The starting design is a small three-helix protein of 88 residues, modelled against a DUF3077 domain-containing protein from Pseudomonas. Its first two helices lie against the target, while the third sits behind them. The structures and the outcomes described here all come from computation; nothing was measured in a laboratory.

Target sequence: MNNDSPFIATVALEYPAPPAVQTILDSLGQVERGALAKRLNYLAKGHGDNSADFDWGVCVGYADMLFLTGRIDSYKQEALAKHAKELRSSR

Starting binder sequence: MIDKKTKKDLKKLIYDVAKNKLVKILKSSGDGGSYSEEKMKKDFKKMFEALIGLVAAELGISEEEIEYTDEELDKVVDEVLKKLKESR

Predicted starting complex, target first:
């Protein structure tokens, strides 16, 4: 539920991220950046009844969509997926 | 603003990505034993809707412009489970 919120554009990362992931966020429009940051934050800290595997799957899915739509290259896609895996492991 | 063909292509892309991630999650979980088919279908729907949110944000459109049914999503999950059993 939610998410129609006009505040998605203000969501920022709450946890450290490698430079490549920060570059991805900086390259996105504000709403997209907020959406990605939100999902990375959920993966890092948990959200509702989501499993770590589910939150991880969403983040990797975002990386795939960004790559397939031409927004990031394969190196950035891999860097985002690697960071998501690291966040999942610490949960 | 987005024509019907583009919406159809995006929907297919979202399905393909979500299906690929479900497979990845299931292979990573192994046979965790307690991940029920009902939970898988609930989680898949949540993932599909999250990916719609990203695409909608990118294009500046309403999420409602990408239409789908629970039956469609359930069929995708059934297909994934069948393929995983066949590949083992």

In the starting model, the binder's helix 1 ran along a target surface that included W56, V60, G61, D64, M65 and L68. L13 and V17 made greasy contacts there, and K21 paired its positive charge with the target's negative D64. Helix 2 covered a neighbouring stretch. Its D43, K46 and M47 lay against the target's F54, L51 and L54 met Y62, and A57 and E58 reached V31, E32 and R71. Each step below changed one or two binder residues in the best design so far, called the parent, and a change was kept only if the prediction improved.

The first step was L13F. In the parent, L13 sat on helix 1 against the target's M65 and L68, a greasy patch. The substitution was predicted to be severely harmful, so the parent stayed as it was. The model could not settle on a way for the variant to dock, so there were no new contacts to read. Phenylalanine is as greasy as leucine but bulkier, and its rigid ring may not have fitted.

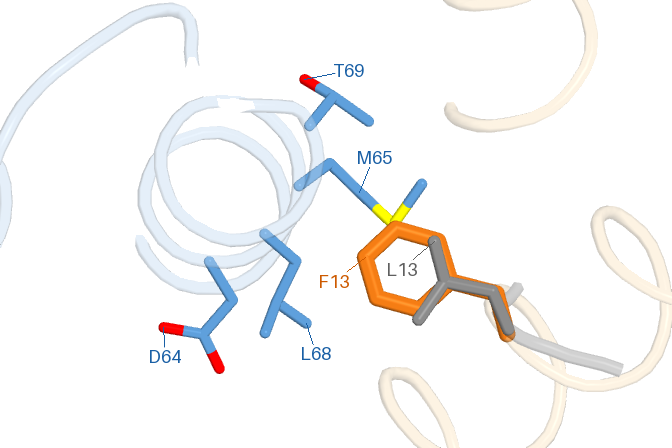
L13F, with the variant laid onto the parent's pose: the old leucine is gray, the new phenylalanine orange, and the target's D64, M65, L68 and T69 blue. Each close-up shows one of several predicted models, with close polar atoms joined by dashes; the text counts only contacts that most of the models share.

The next step returned to the same helix 1 position with L13Q, again replacing the leucine that rested on the target's M65 and L68. This substitution was predicted to be strongly helpful, and the variant became the parent. Yet Q13 made only light contact with M65 and L68. Nearby, I14 now met M65 and K21 met G57. These small gains do not fully explain so large a change, though a polar side chain may suit a spot where contact is this loose.

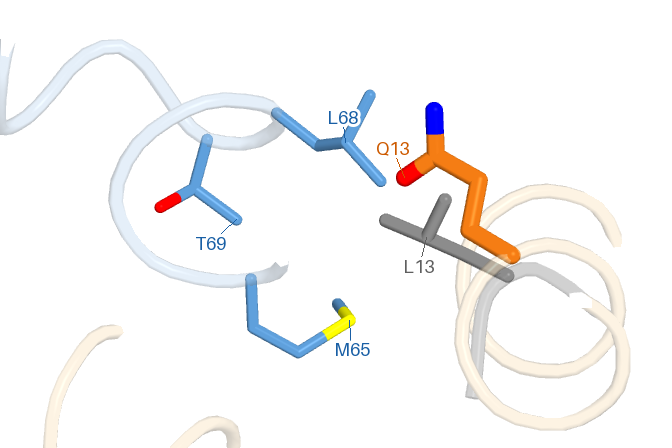
L13Q, drawn with the target's M65, L68 and T69.

K85E came next, reversing a charge on helix 3. K85 had no steady contact with the target. The substitution was predicted to be harmless, neither better nor worse in any meaningful way, and the parent was kept. E85 touched nothing on the target either. Elsewhere in the model, K42 paired with the target's D49 and E58 gained contacts with R71, while A57 lost E32. A position this far from the target probably has little direct say in binding.

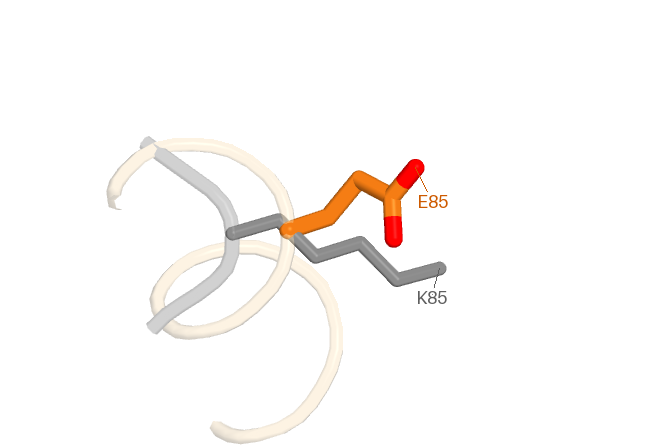
K85E on helix 3, where no target residue is close enough to be drawn.

In the following step, I2P altered the loop at the start of the binder. I2 had no steady contact with the target. The change was expected to make no real difference, and the parent stayed. P2 was likewise out of contact, which fits the flat result.

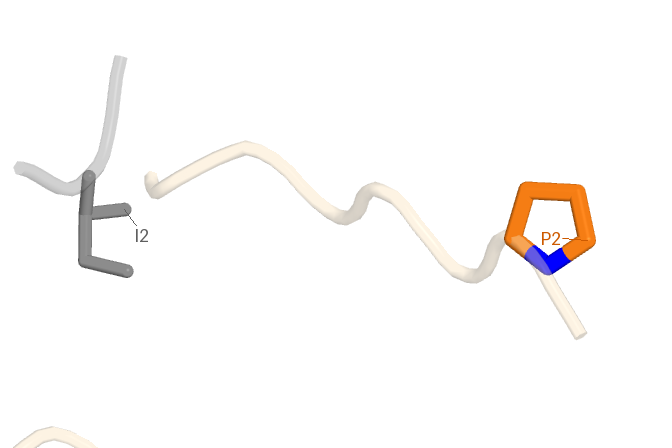
I2P, with the old binder laid onto the new pose; no target residue is close enough to be drawn.

Two substitutions then came together, D43K + E63Q. On helix 2, D43 lay against the target's F54. In the loop after that helix, the side chain of E63 hydrogen-bonded to the backbone of the target's N2. The pair was expected to hurt badly, and the parent was retained. No dependable docked arrangement emerged, so the fate of either contact is unknown. One change reversed a charge and the other removed one, but nothing here shows which did the damage.

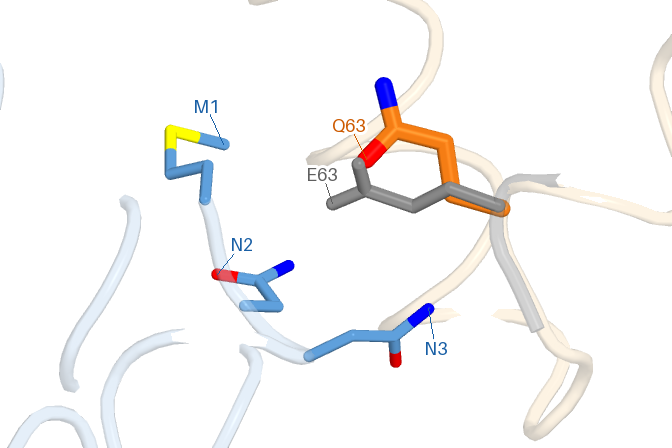
E63Q, with the variant laid onto the parent's pose, beside the target's M1, N2 and N3.

L59Y was tried next, near the end of helix 2. L59 had no steady contact with the target. The substitution was predicted to be helpful, by a plain margin, and Y59 was carried forward in the new parent. The tyrosine now rested against the target's T69, probably because its larger side chain could reach where leucine had not. The neighbouring E58 also gained contact with R71, including a hydrogen bond from its backbone, while L54 lost its contact with E32.

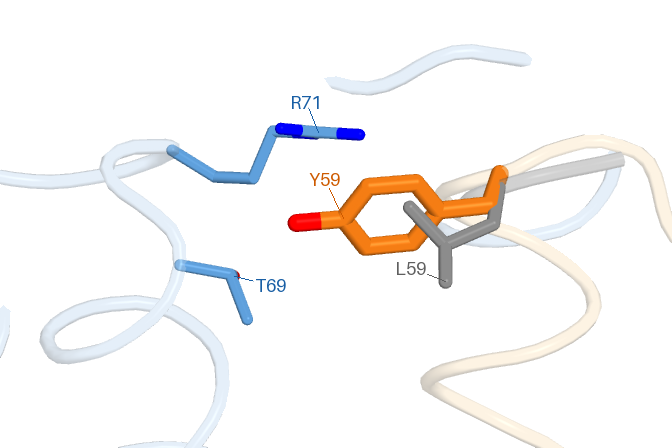
L59Y, with the target's T69 and R71.

The next step, L54S, took a greasy residue from the middle of the helix 2 face. L54 had been nestled against the target's Y62 and L66. The substitution was predicted to be harmful, clearly though not drastically, and the parent was unchanged. S54 kept touching Y62 and formed a backbone hydrogen bond to it, but contact with L66 was gone. E58 also lost its backbone hydrogen bond to R71. Serine is smaller and more polar than leucine, so it likely covers this greasy surface less well.

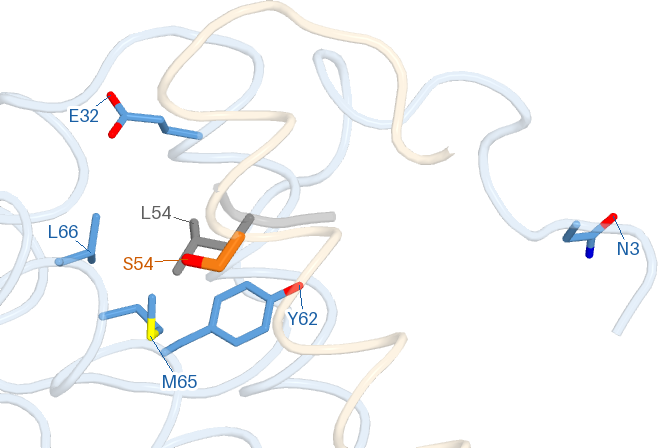
L54S, shown with the target's N3, E32, Y62, M65 and L66.

Attention then moved to helix 1 with V17E. V17 was a compact, greasy residue held against the target's G61, D64 and M65. This change was expected to hurt severely, and the parent stayed. The model gave no trustworthy docking for it. Glutamate is longer than valine and carries a charge, which probably suits such a close, partly greasy contact poorly.

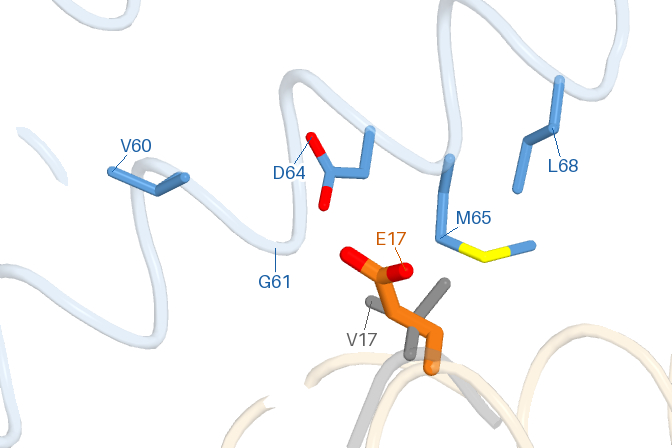
V17E, with the variant laid onto the parent's pose, near the target's V60, G61, D64, M65 and L68.

D43P + E63Q revisited two positions. D43 still lay against the target's F54, and the side chain of E63 now hydrogen-bonded to the backbone of N3, with its negative charge near that of D4. The pair was predicted to be severely harmful, and neither substitution was kept. Once more the docking could not be resolved. Proline tends to disrupt the middle of a helix, which may have contributed, but E63Q was present in both failed pairs and cannot be cleared of blame.

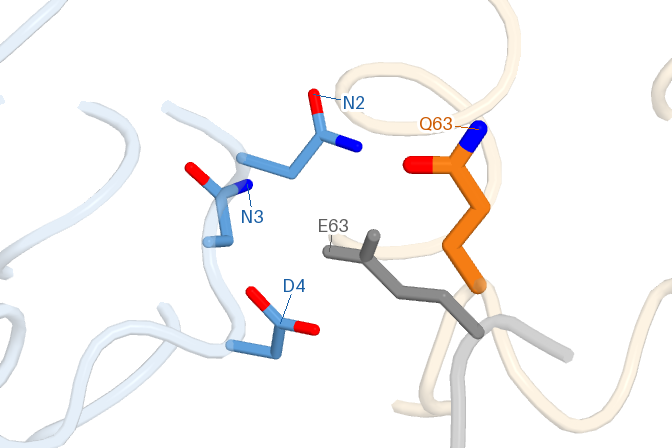
E63Q, with the variant laid onto the parent's pose, and the target's N2, N3 and D4.

The next pair was V55A + E63L. V55, on helix 2, only grazed the target's M65, while E63 held its hydrogen bond to the backbone of N3 and sat near D4. Together the substitutions were expected to hurt binding greatly, and the parent remained. A55 and L63 had no steady contact with the target. E58 formed a salt bridge with R71 but lost its backbone hydrogen bond to that residue. Leucine's side chain cannot form hydrogen bonds, so the loss at position 63 is a plausible cause, though the pair does not isolate it.

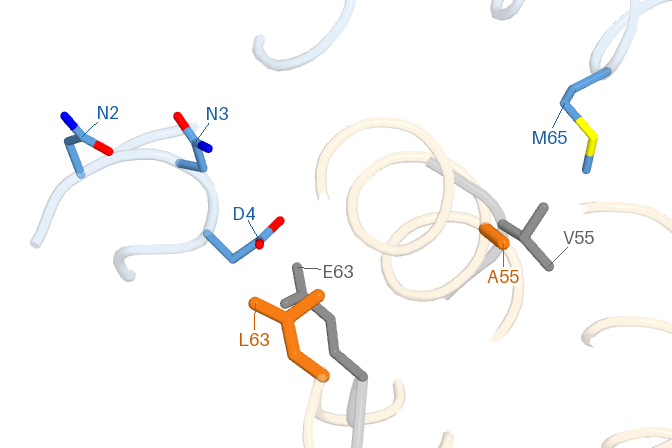
V55A and E63L, with the target's N2, N3, D4 and M65.

L51M + L54F then reshaped two neighbouring greasy contacts on helix 2. L51 met the target's G61 and Y62, and L54 met Y62 and L66. The combination was predicted to be harmful to a moderate degree, so both leucines stayed. On paper the new residues touched more: M51 added M65, and F54 added E32 and A35. However, K21 lost G61, and the backbone hydrogen bonds from A50 to Y62 and from E58 to R71 disappeared. Larger side chains may have disturbed their surroundings, but the contacts alone do not settle it.

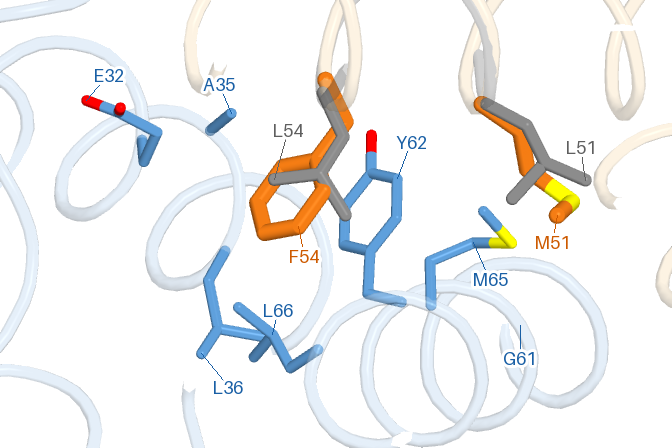
L51M and L54F, with the target's E32, A35, L36, G61, Y62, M65 and L66.

Next came E49D + E58M, both on helix 2. E49 made only slight contact with the target's N2. E58 did much more: it touched E32, T69 and R71, hydrogen-bonded to T69, and made a backbone hydrogen bond to R71. The pair was predicted to be harmless, with no real gain, and the parent was kept. D49 had no steady contact. M58 gave up the bond to T69 but added greasy contacts with M65 and L66, and it kept the backbone bond to R71. Those exchanges may have roughly balanced.

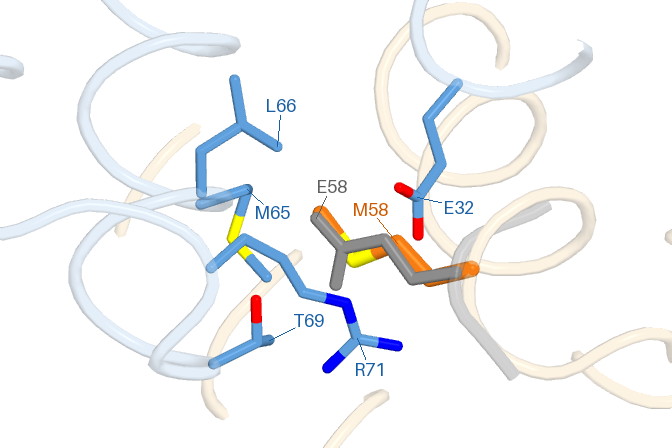
E58M, shown with the target's E32, M65, L66, T69 and R71.

V17R tested the opposite charge at the helix 1 position where V17 met the target's G61, D64 and M65. The substitution was expected to be severely harmful, and valine stayed in the parent. No reliable docked pose was found. Arginine could in principle attract the negative D64, so repulsion alone does not explain the trouble with charge here. The size and polarity that arginine shares with glutamate are the likelier problem.

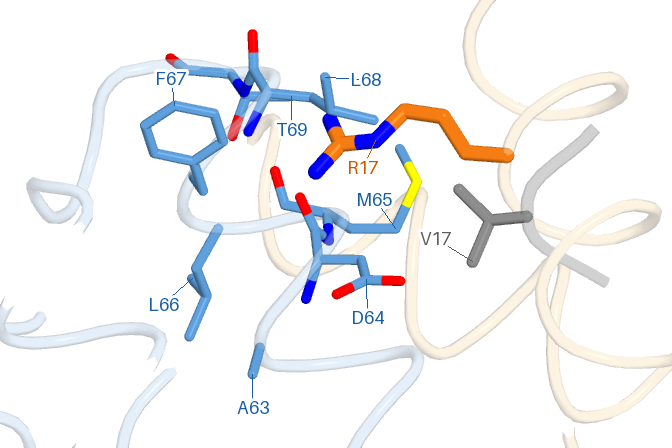
V17R, with the variant laid onto the parent's pose, and the target's A63, D64, M65, L66, F67, L68 and T69.

The following step joined M47L + G53E on helix 2. M47 lay against the target's F54, G57 and V58, and G53 made a backbone hydrogen bond to N3. The pair was predicted to be helpful, by a plain margin, and both substitutions entered the new parent. L47 kept F54 and V58 but lost G57. E53 touched N3 and I8, hydrogen-bonded to Y62, and formed salt bridges with K38 and R39. Its negative charge suits those two positive residues, though the step does not separate its effect from that of L47. On helix 1, S29 also gained a hydrogen bond to the target's D53.

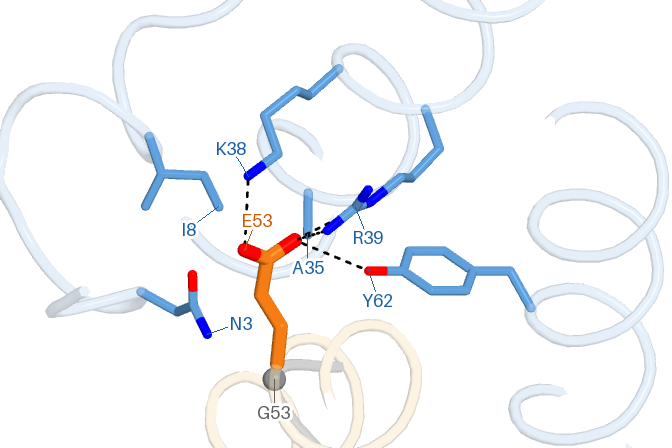
G53E, with the target's N3, I8, A35, K38, R39 and Y62.

A57L enlarged a small residue on helix 2. A57 rested against the target's V31 and E32. The change was predicted to be neutral, and the parent kept its alanine. L57 still met V31 but no longer E32, and E53 lost its contact with I8. The extra greasy bulk brought no new contact, which may be why it brought no benefit.

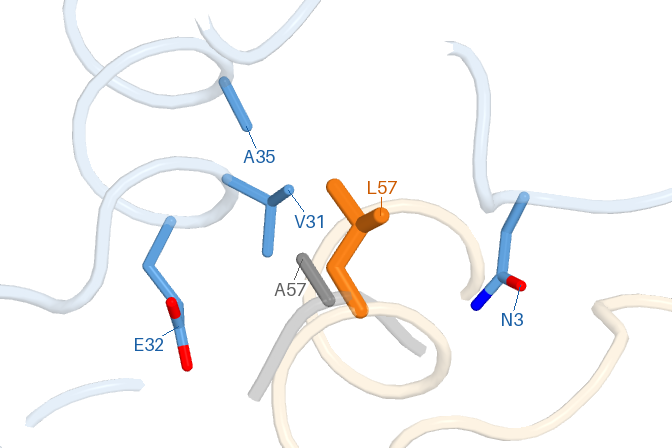
A57L, beside the target's N3, V31, E32 and A35.

Q13R + E58D came next. Q13 made light contact with the target's M65, L68 and T69. E58 touched E32, T69 and R71, with a hydrogen bond to T69 and another from its backbone to R71. Together they were expected to be harmless, and the parent did not change. R13 rested more firmly on M65 and L68. D58 kept both hydrogen bonds, as well as its negative charge near that of E32. Elsewhere, I14 lost M65 and A50 lost V58. Both new residues stayed polar, which may be why so little changed.

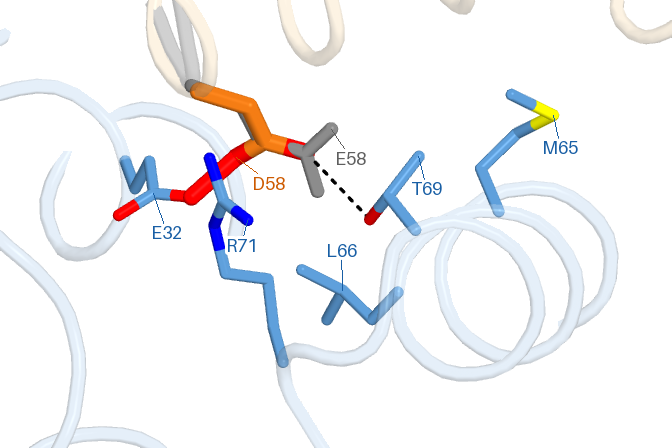
E58D, with the target's E32, M65, L66, T69 and R71.

D43A changed position 43 on its own. D43 lay against the target's F54. The substitution was predicted to be harmful, moderately so, and aspartate was retained. A43 only brushed F54, and S29 lost its hydrogen bond to D53, although L54 and V55 picked up contacts with E32 and M65. Alanine's smaller side chain offers less to hold against F54, a likely part of the loss.

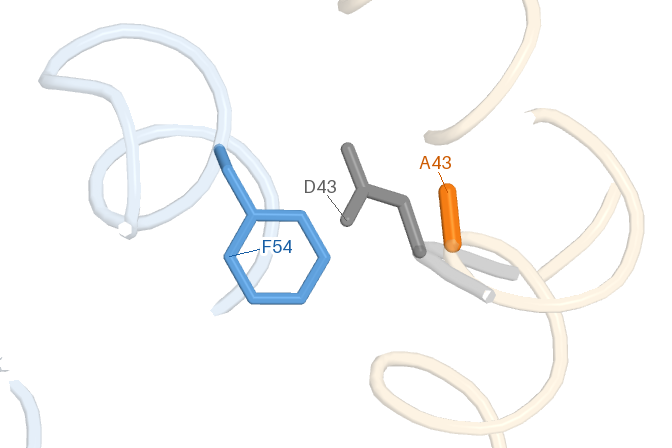
D43A, shown with the target's F54.

K46R swapped one positive residue for another on helix 2. K46 formed a salt bridge with the target's D49, a hydrogen bond to N50 and a contact with F54. Despite the matching charge, the change was expected to hurt, by a clear but not extreme margin, and lysine stayed. R46 kept N50 and F54 but lost the salt bridge to D49. E58 gained a salt bridge with R71 but lost its hydrogen bond to T69. Arginine's bulkier end group may be harder to place here.

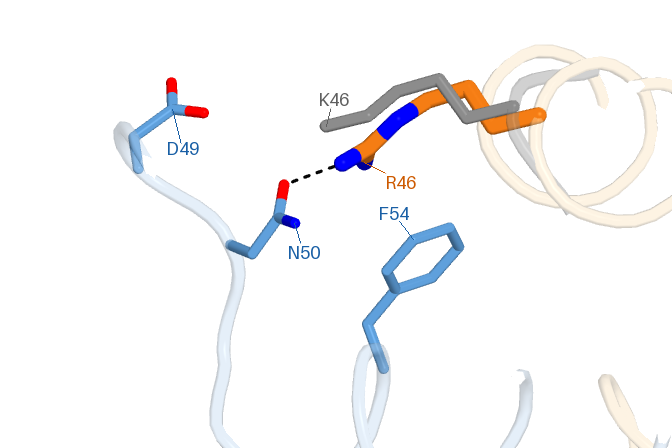
K46R, with the target's D49, N50 and F54.

That leaves the parent from M47L + G53E as the best design overall. It carries L13Q, L59Y, M47L and G53E, and is predicted to be far better than the starting design.

Final binder sequence: MIDKKTKKDLKKQIYDVAKNKLVKILKSSGDGGSYSEEKMKKDFKKLFEALIELVAAEYGISEEEIEYTDEELDKVVDEVLKKLKESR

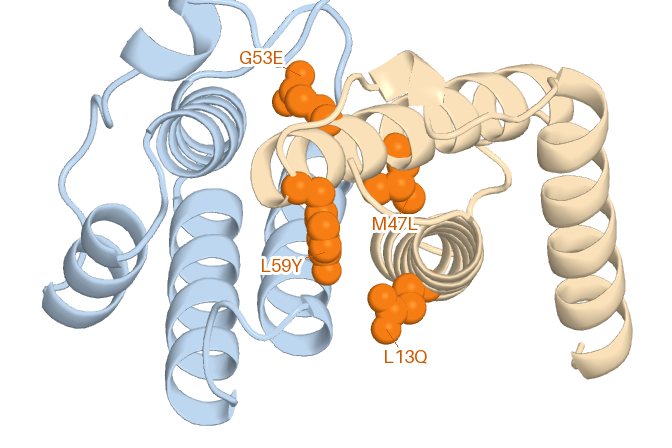
The whole final complex, with the target in pale blue, the binder in pale orange, and the side chains that differ from the start as orange spheres.

For this target, the predictions favor a binder whose first two helices do most of the work, each position asking for its own kind of side chain. On helix 1, position 17 wants a compact greasy residue against G61, D64 and M65; long charged ones of either sign were predicted to fail. Position 13, at the looser edge near M65 and L68, favors polar glutamine over leucine and disfavors phenylalanine. Arginine there looked tolerable, though it was tried only alongside E58D. K21, which pairs with D64 in the final model, was never varied, so its importance is inferred from contacts alone.

On helix 2, the predictions favor aspartate at 43 beside F54 and lysine at 46, where it can reach D49, N50 and F54 together. Leucine at 54 looks better than serine against Y62 and L66. Larger side chains at 51 and 54 were unfavorable as a pair, so neither can be blamed alone. Glutamate at 53 is a promising match for K38 and R39, and leucine at 47 seems compatible with F54 and V58, but their benefit was predicted only jointly. Tyrosine at 59, which reaches T69, was favored on its own.

In the loop, glutamate at 63 is worth keeping for its hydrogen bonding to N3, with the caution that it was only ever changed along with another residue. Positions 2, 57 and 85 tolerated the one substitution each received, and 58 tolerated two, each made with a partner. The broader lesson is to avoid putting bulk or charge into close greasy contacts, to place charges where the target offers an opposite partner, and not to assume that more contacts mean a better prediction.